# Recognition of a pyruvate dehydrogenase E1 alpha subunit by a minibinder

The target was an archaeal pyruvate dehydrogenase (acetyl-transferring) E1 component subunit alpha.

Target sequence: MKKTVAKFEIQYVQILNEKGEVDKKLEPKLSVKQLKEIYKWMVLERTFDNTALMLQREGRIGTFAQSLGEEATHVGATFATEKVDWVFPDYREHIAFMMKGVAIKDLLTHWGGSEDGMKLPKNTNMFSVCIPVGTQTLHGVGAAIAAKLQKKKFASLTFVGDASTSTGDFHEGLNFAGVFQAPAVVVIRNNQWAISVPRTCQHADWGGCQTRAETLAQKGIGYNINSVQVDGNDVLAVYSVVKQAIDNAKKGKGPTLVECVTYRLGPHTTADDPTRYVDSKTLKQWEKKEPLTRFKLYLKKKKIWTEQFEKQVRKEAKQLVDKGVAEFEKHKPKPTDMFDYVYEKLTPNLKAQRLEWE

Starting binder sequence: SREEELLRAYREAARAYADLVEGMDEASVKRASIIMITAALFFKEDLSEELKEKVREIVRYVLDLYDGNEEEFRSILRELRELLRES

Here is the predicted structure of the unmutated complex.
Amino acid sequence: MKKTVAKFEIQYVQILNEKGEVDKKLEPKLSVKQLKEIYKWMVLERTFDNTALMLQREGRIGTFAQSLGEEATHVGATFATEKVDWVFPDYREHIAFMMKGVAIKDLLTHWGGSEDGMKLPKNTNMFSVCIPVGTQTLHGVGAAIAAKLQKKKFASLTFVGDASTSTGDFHEGLNFAGVFQAPAVVVIRNNQWAISVPRTCQHADWGGCQTRAETLAQKGIGYNINSVQVDGNDVLAVYSVVKQAIDNAKKGKGPTLVECVTYRLGPHTTADDPTRYVDSKTLKQWEKKEPLTRFKLYLKKKKIWTEQFEKQVRKEAKQLVDKGVAEFEKHKPKPTDMFDYVYEKLTPNLKAQRLEWE
Amino acid sequence: SREEELLRAYREAARAYADLVEGMDEASVKRASIIMITAALFFKEDLSEELKEKVREIVRYVLDLYDGNEEEFRSILRELRELLRES
Repeated sequence: MKKTVAKFEIQYVQILNEKGEVDKKLEPKLSVKQLKEIYKWMVLERTFDNTALMLQREGRIGTFAQSLGEEATHVGATFATEKVDWVFPDYREHIAFMMKGVAIKDLLTHWGGSEDGMKLPKNTNMFSVCIPVGTQTLHGVGAAIAAKLQKKKFASLTFVGDASTSTGDFHEGLNFAGVFQAPAVVVIRNNQWAISVPRTCQHADWGGCQTRAETLAQKGIGYNINSVQVDGNDVLAVYSVVKQAIDNAKKGKGPTLVECVTYRLGPHTTADDPTRYVDSKTLKQWEKKEPLTRFKLYLKKKKIWTEQFEKQVRKEAKQLVDKGVAEFEKHKPKPTDMFDYVYEKLTPNLKAQRLEWE
Repeated sequence: SREEELLRAYREAARAYADLVEGMDEASVKRASIIMITAALFFKEDLSEELKEKVREIVRYVLDLYDGNEEEFRSILRELRELLRES
């Protein structure tokens, strides 16, 4: 006799498509002010990202991990948190630090190699950048366990890269989250590449892939964790799913694993060249899906976006970033020494990800 | 009472942790320890002195088991303590 004893589903969520059309049944209730604020954060992240890349190329900071194309995931997830919630970042969520109140100069000092640059302001509820891949999962789950045992009303939001889902830290962390039914929300940033190895084996004849799983979200099923896949270019879907996950976690309904699917549009770090690994046709298709263009179309349809609004947002973002750069360089006596320090602190992950393909 | 419920919950967690590490390989002990030590650091002012001492016993036990990459682990602990102490 054989009988089925379990079935599982992984849903994919999209609310805002690439044409700027919205699923009205799933559209989150966000005010005009909130929608404008989300757009401002997304533009600020891209502005910071472009400037930090330029600073690295000029030798003014060390190796920098770009976030291009991931703005909807970072902003959508972080915007869903309340002040009391704790955020446990990977190394790409630069905007999450800013949204929690970390100054741009302090972010630049971190990438410039100063240990003192990551002394976070009090009451930011933001954890430091975690250099070992996947270890932030253990920290986020630990914080969430404490919240549950103390009956406090906070959740943890942990960001992990797609490669970390193949680590022991990620899997044991999720097992503990499940066992304790901890108020932990884990967001996987799936940009579909770990530096030189594609995520799915469908792209490599020799089996060069990070995992055999068809979705990264399904990895949560093994731990009986709420698991969902989201269009990571869709800030409305990311916000809505993460907001629901946080609310459920605080109500004692357990942890959630959220896979946000994006495609990295820039180099992984300044030592990486994405054009070497991805053809130009694939990049052009992905550029049509990118999160700022998509959200801008939505704001146009809601009559929130104007040319003057765009100019104002871009001007303010540039002013904030330029001010942060000026403050950083005013207080930094030896950029070269700081660049060497950043390489030493980032090296285990970057060395592992910098595979010898050539 | 609320304190009694919290103490019972943490005693169960601490007992499960102690049983877990007794038979585990070093990597699994490290991971479970990081989770429980992080939880303890977030307990800050809510634990009775009895439960705080049990948490300290777990931390001390883990440090005694730690083979030699103690500085990386202590750096993580230092960072967590600074974030929690100043809040």

All structures and binding outcomes described here were computed, and none was measured.

## Helix 2 and the target surface around G142 and A146

The first variant was I34V/F42Y. In the starting design, which served as the reference, binder I34 touched target L138. Binder F42 sat among target W86, F88, A143 and F154 and shared a backbone hydrogen bond with Q150. In predicted binding, the advantage went to the reference. The variant could not be placed reliably on the target. Burying a tyrosine hydroxyl may have been costly, as may shortening residue 34.

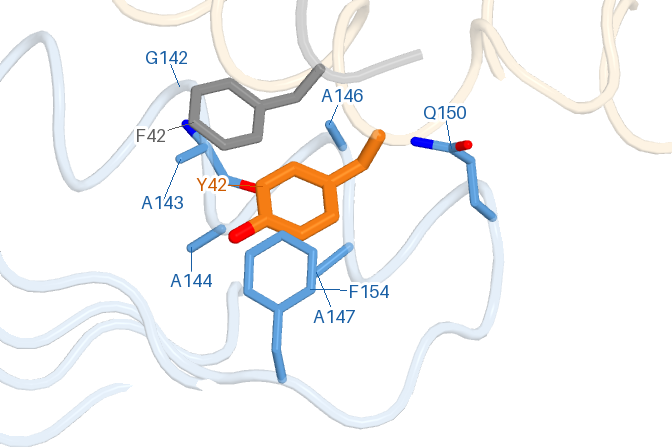
F42Y is laid onto the earlier pose near target A143, A146 and F154, with the old side chain gray, the new one orange and target residues blue. Throughout, dashed lines are the polar contacts of just the one model drawn; the discussion ignores those that don't recur across predictions.

F43V/L63I altered binder F43 in helix 2, which lay against target L149 and Q150, and binder L63 in helix 3, which had no lasting contact. With this pair, the modelled hold on the target tightened greatly, and the variant became the reference. In a shifted pose, V43 met target A146, binder D46 gained a hydrogen bond to target Q150, and binder A39 left target I145. I63 stayed off the interface. The smaller valine perhaps let helix 2 settle better, although neither substitution was tested alone.

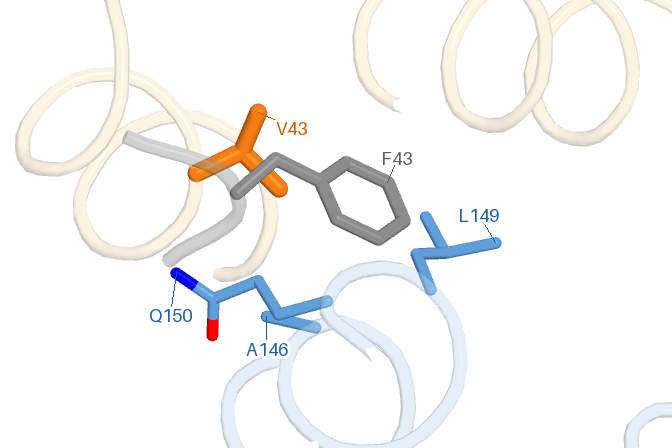
F43V is shown with target A146, L149 and Q150.

T38Y/A40W placed aromatic rings in helix 2, where T38 had rested on target H139 and G142, and binder A40 had grazed target W357. The model suggested that the pair severely hindered recognition. No dependable pose emerged. Glycine lets a partner helix approach closely, so there may have been little room for tyrosine opposite G142, and the tryptophan could also have been crowded.

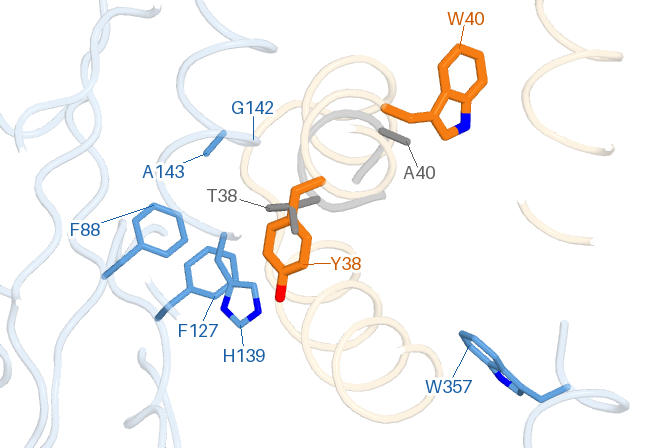
T38Y and A40W appear with target F88, H139, G142 and W357.

I35T/F42V shortened two side chains in helix 2. I35 had touched target L138, V141 and F176, while binder F42 had contacted target W86, A143, A146, F154 and Q150. Carrying both substitutions, the binder was expected to attach far less firmly than the reference. The pose moved: T35 lost L138, V42 lost F154 and the backbone hydrogen bond with Q150, and binder R56 left target W357. Reduced burial of nonpolar surface was a likely cause.

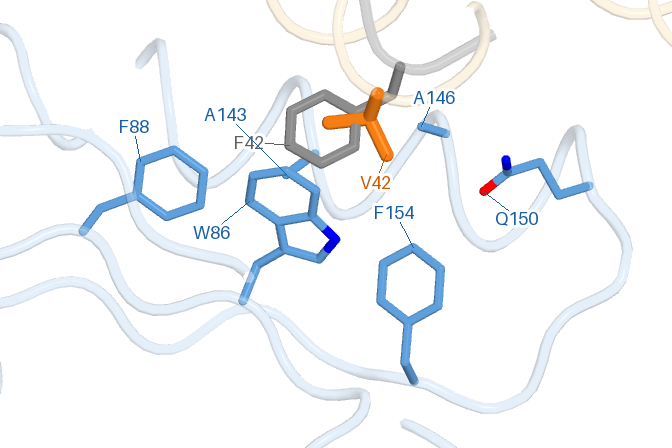
F42V is shown among target W86, A143, A146 and F154.

## The polar contacts and flanks of the interface

D46I/V55Q replaced D46 in helix 2, which formed a hydrogen bond to target Q150 and a salt bridge with K152, and binder V55 in helix 3, which brushed target W357. This pair worsened computed binding sharply. The variant had no well-defined position on the target. Isoleucine could supply neither polar interaction of the aspartate, which offered a plausible reason without excluding a cost from the glutamine.

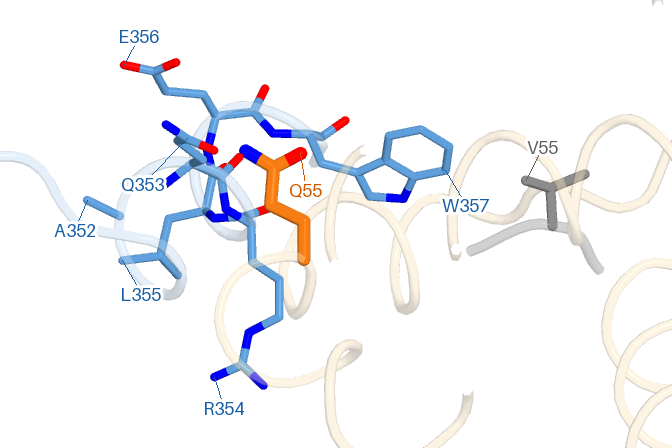
V55Q is laid onto the earlier pose beside target residues A352 to W357.

A9W/R31N changed A9 in helix 1, in faint contact with target L149, and R31 in helix 2. The arginine lay along target L138 and G168 and formed salt bridges with D169 and E172. For this variant, predicted binding deteriorated greatly. Its placement was uncertain. Short, neutral asparagine could not reproduce the salt bridges, and tryptophan may have been too large for position 9.

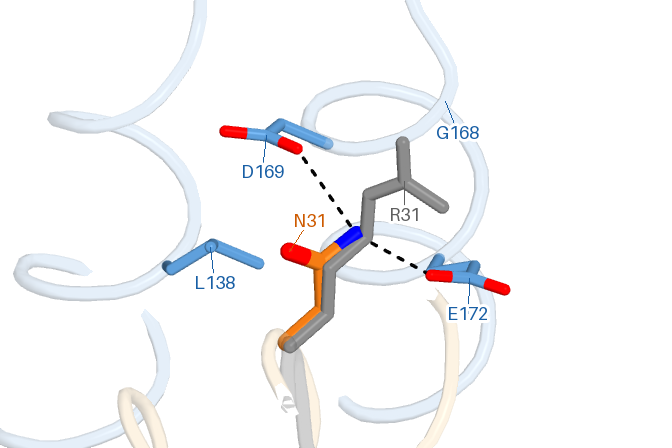
R31N is shown with target L138, G168, D169 and E172.

L20T/A39V involved L20 in helix 1, which touched target F176 and V179, and A39 in helix 2, which faced target G142. In the computed comparison, the reference came out ahead. The binder shifted, with V39 reaching target I145 and A146 as well as G142, while T20 only skimmed F176. The added contacts may have failed to repay the loss of leucine packing, or the valine may itself have displaced the helix.

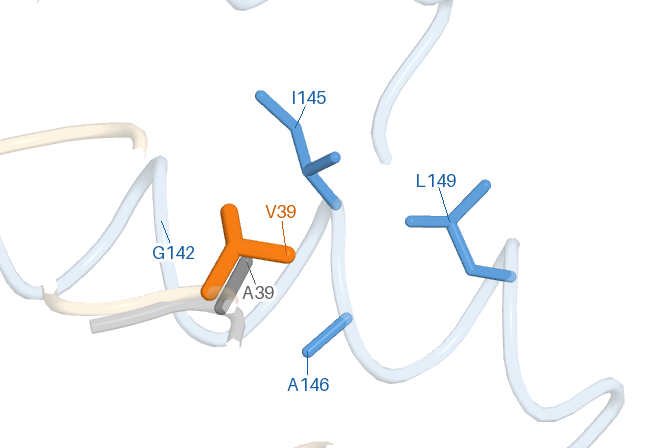
A39V appears opposite target G142, I145, A146 and L149.

L41E/D67R replaced L41 in helix 2, which leaned on target W357, and D67 in helix 3, which had no stable target partner. With these substitutions, the predicted hold became much tighter, and both joined F43V/L63I in a new reference. Neither new side chain contacted the target consistently. Instead the pose changed, binder T38 gained a hydrogen bond to target H139, and binder R56 parted from W357. Release from W357 may have allowed better seating at the main site, but the contacts did not establish which substitution mattered.

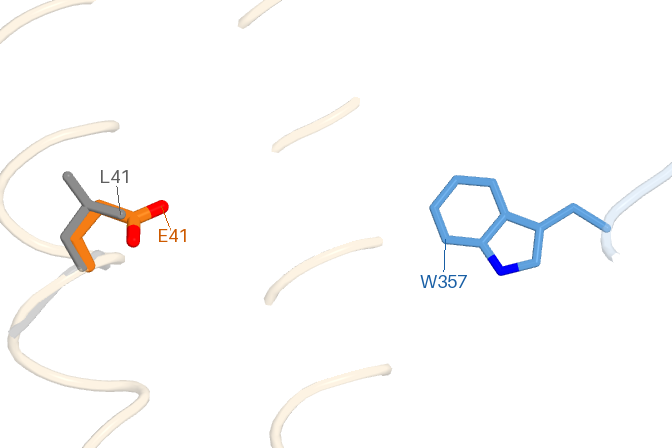
L41E is shown beside target W357.

## Helices 1 and 2 around target L149

Y10W/R31P altered Y10 in helix 1, which touched target L149, and binder R31, which still spanned target L138, G168, D169 and E172, with a salt bridge to D169. The model indicated much poorer recognition than for the reference. W10 added target A146, but P31 kept only L138 and E172. The shifted binder made some new contacts, yet its L6 and A9 left L149 and its T38 lost the hydrogen bond to H139. Proline removed the positive charge and may also have disturbed helix 2.

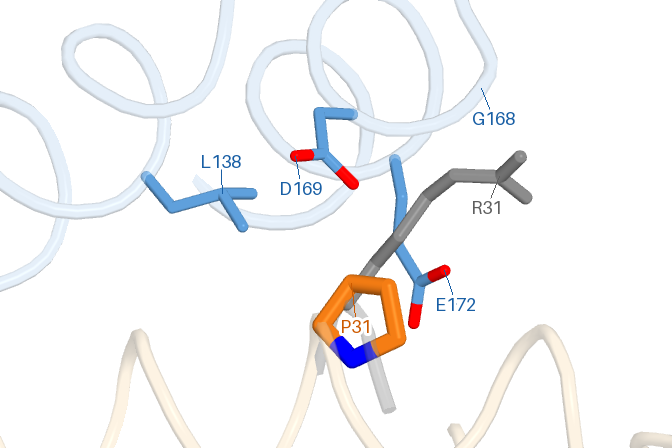
R31P is shown with target L138, G168, D169 and E172.

Y17F/E71S changed residues in helices 1 and 4, neither in sustained contact with the target. Carrying them, the binder was predicted to attach about as firmly as the reference, which was retained. F17 reached target F176, while S71 remained unengaged. Binder I35 also gained target V141, and binder V59 and I63 met target W357. These extra contacts brought no evident benefit.

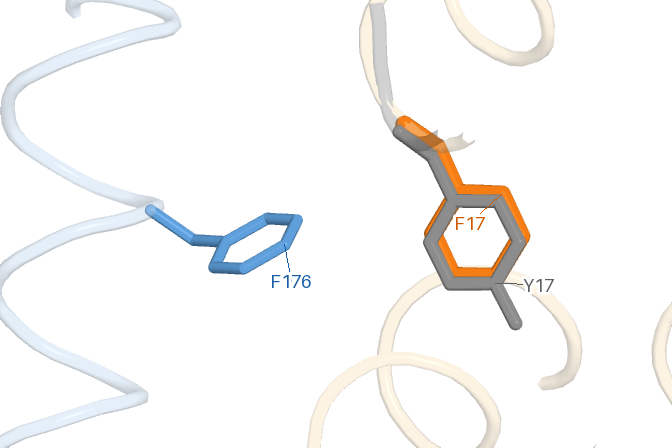
Y17F appears next to target F176.

Y10F/V43F removed the hydroxyl from binder Y10, a neighbour of target L149, and restored phenylalanine in place of binder V43, which touched target A146. The combination made modelled binding much worse. F43 returned to L149 and Q150, sharing a backbone hydrogen bond with the latter, while F10 had no persistent contact. Binder L6 lost L149, binder F42 lost A146, and the hydrogen bond from binder T38 to target H139 disappeared. The larger residue at 43 may have impaired the fit of its neighbours.

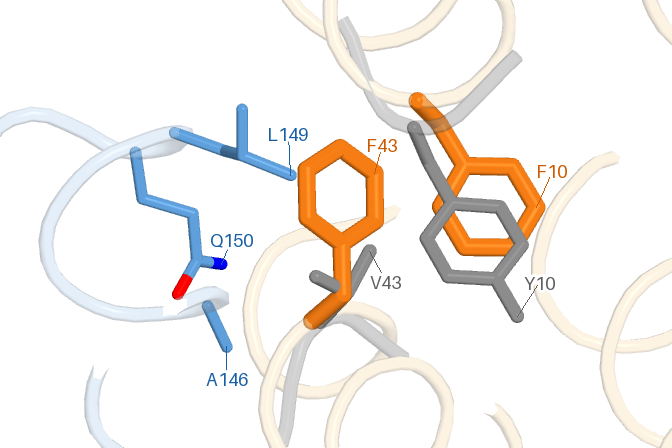
V43F and Y10F are shown with target A146, L149 and Q150.

V43F/E49P paired the same substitution opposite target A146 with one at E49 in helix 3, which lacked a regular target contact. For this variant, binding was expected to deteriorate steeply. In an altered pose, F43 touched target A146, A147, Q150, K152 and F154, and P49 stayed outside the interface. Despite some gains elsewhere, binder L6, T38 and F42 suffered the same losses as in the preceding variant. That recurrence pointed to bulk at position 43, although proline could have added its own penalty.

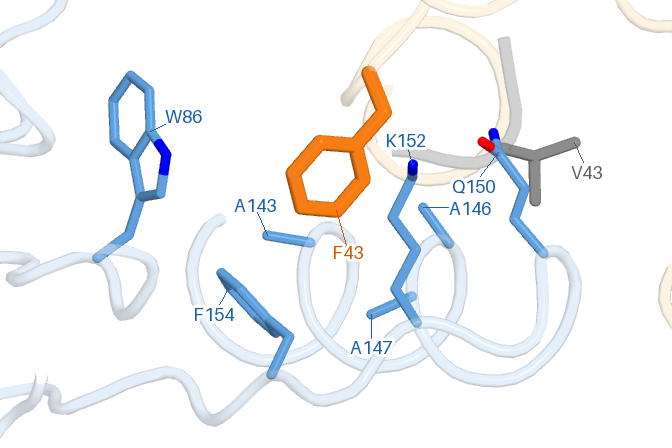
V43F is shown near target A146, Q150, K152 and F154, with the old binder laid onto the new pose.

## The aromatic patch at target F176 and F180

Y10A/A32E changed binder Y10, beside target L149, and A32 in helix 2, which sat against target F176. Predicted binding favored the reference by a wide margin. No trustworthy pose was obtained. Alanine would have offered L149 less surface, and glutamate would have brought negative charge close to an aromatic ring and to target E172. Either could have contributed.

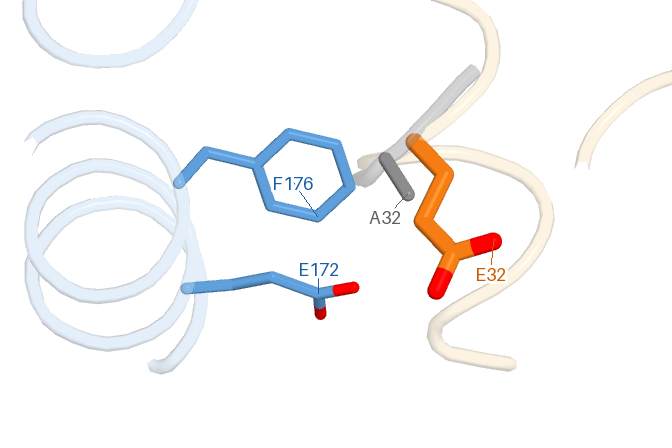
A32E appears with target E172 and F176.

A32R/F42R introduced arginines at binder A32, opposite target F176, and binder F42, in the pocket formed by target W86, A143, A146 and F154. With both, the computed hold loosened greatly. R32 kept F176 and formed a salt bridge with target E172, but R42 lost F154 and binder A16 lost target F180. The cost of placing a charge in a nonpolar pocket may have outweighed any benefit from the salt bridge.

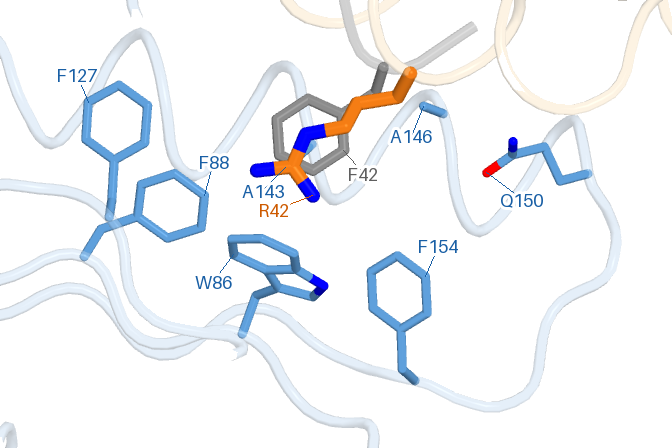
F42R is shown among target W86, A143, A146 and F154.

L20W/D46H replaced binder L20, against target F176, and binder D46, the polar partner of target Q150 and K152. The model suggested that recognition suffered badly. As the pose shifted, W20 kept F176 and H46 packed against K152 and hydrogen-bonded to it. The salt bridge and the bond to Q150 were gone, and binder A16 left target F180. Loss of the carboxylate was a likely factor, consistent with the D46I variant, though the bulky tryptophan may have shared the blame.

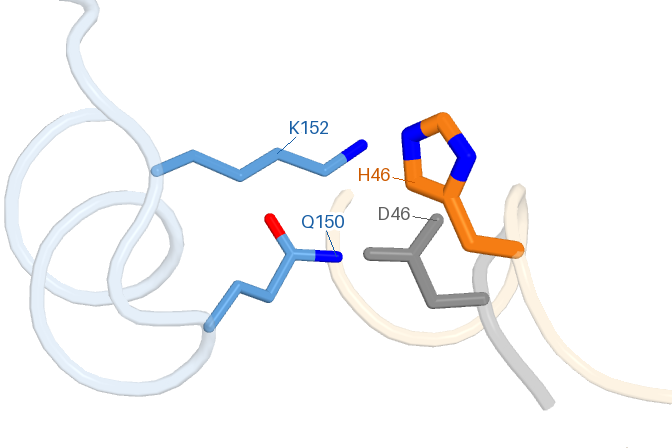
D46H is shown with target Q150 and K152.

A16E/D64E altered A16 in helix 1, which touched target F180, and D64 in helix 3, which had no settled contact. Carrying this pair, the binder was expected to attach with roughly equal firmness, and the reference stood. E16 reached target V179 as well as F180, while E64 found no partner. Binder A32 gained a backbone hydrogen bond with target E172, and binder E41 touched target P348. The methylene groups of E16 could perhaps pack while its charge remained in solvent.

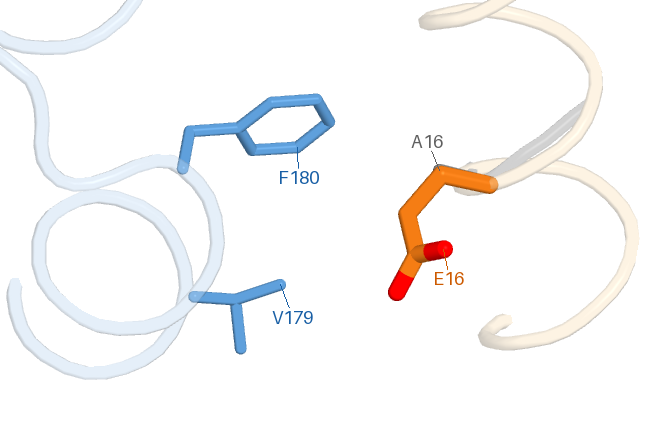
A16E appears beside target V179 and F180.

## The interface as a whole

The best design carried L41E/F43V/L63I/D67R. It had a confidently modelled interface and was predicted to bind far better than the starting design.

Final sequence: SREEELLRAYREAARAYADLVEGMDEASVKRASIIMITAAEFVKEDLSEELKEKVREIVRYVIDLYRGNEEEFRSILRELRELLRES

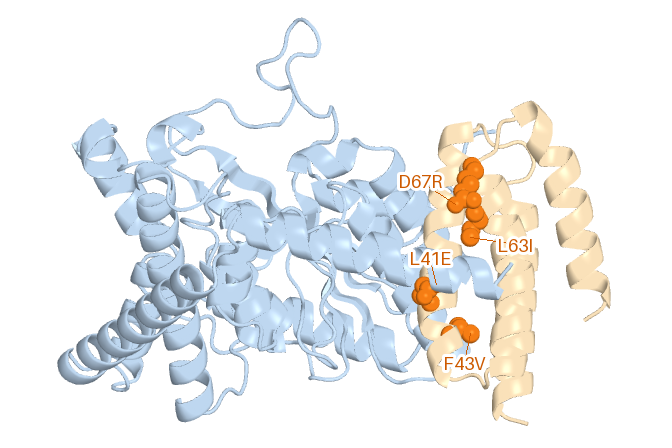
The final complex is shown with the target pale blue, the binder pale orange and the side chains that differ from the start as orange spheres.

Because substitutions came in pairs, the preferences of individual positions remained inferences. The predictions favored a closely fitted helix 2, with phenylalanine at binder position 42 in the pocket of target W86, A143, A146 and F154, and isoleucines at binder positions 34 and 35 against target L138. Small binder residues completed the fit: A32 at target F176, T38 at target H139, A39 at target G142 and V43 at target A146. Helix 1 supplied further packing, from L6, A9, Y10, A13, A16 and L20, across target L149, F176 and F180.

Complementary charges bordered this core, with binder R31 facing target D169 and E172, and binder D46 facing target K152 and Q150. Contact with target W357 appeared dispensable. The predictions went against variants that removed either charge, enlarged positions 38, 39 or 43, put a charge at 32, or made positions 35 or 42 smaller or more polar. They favored preserving the fit of helix 2 over simply adding contacts around it.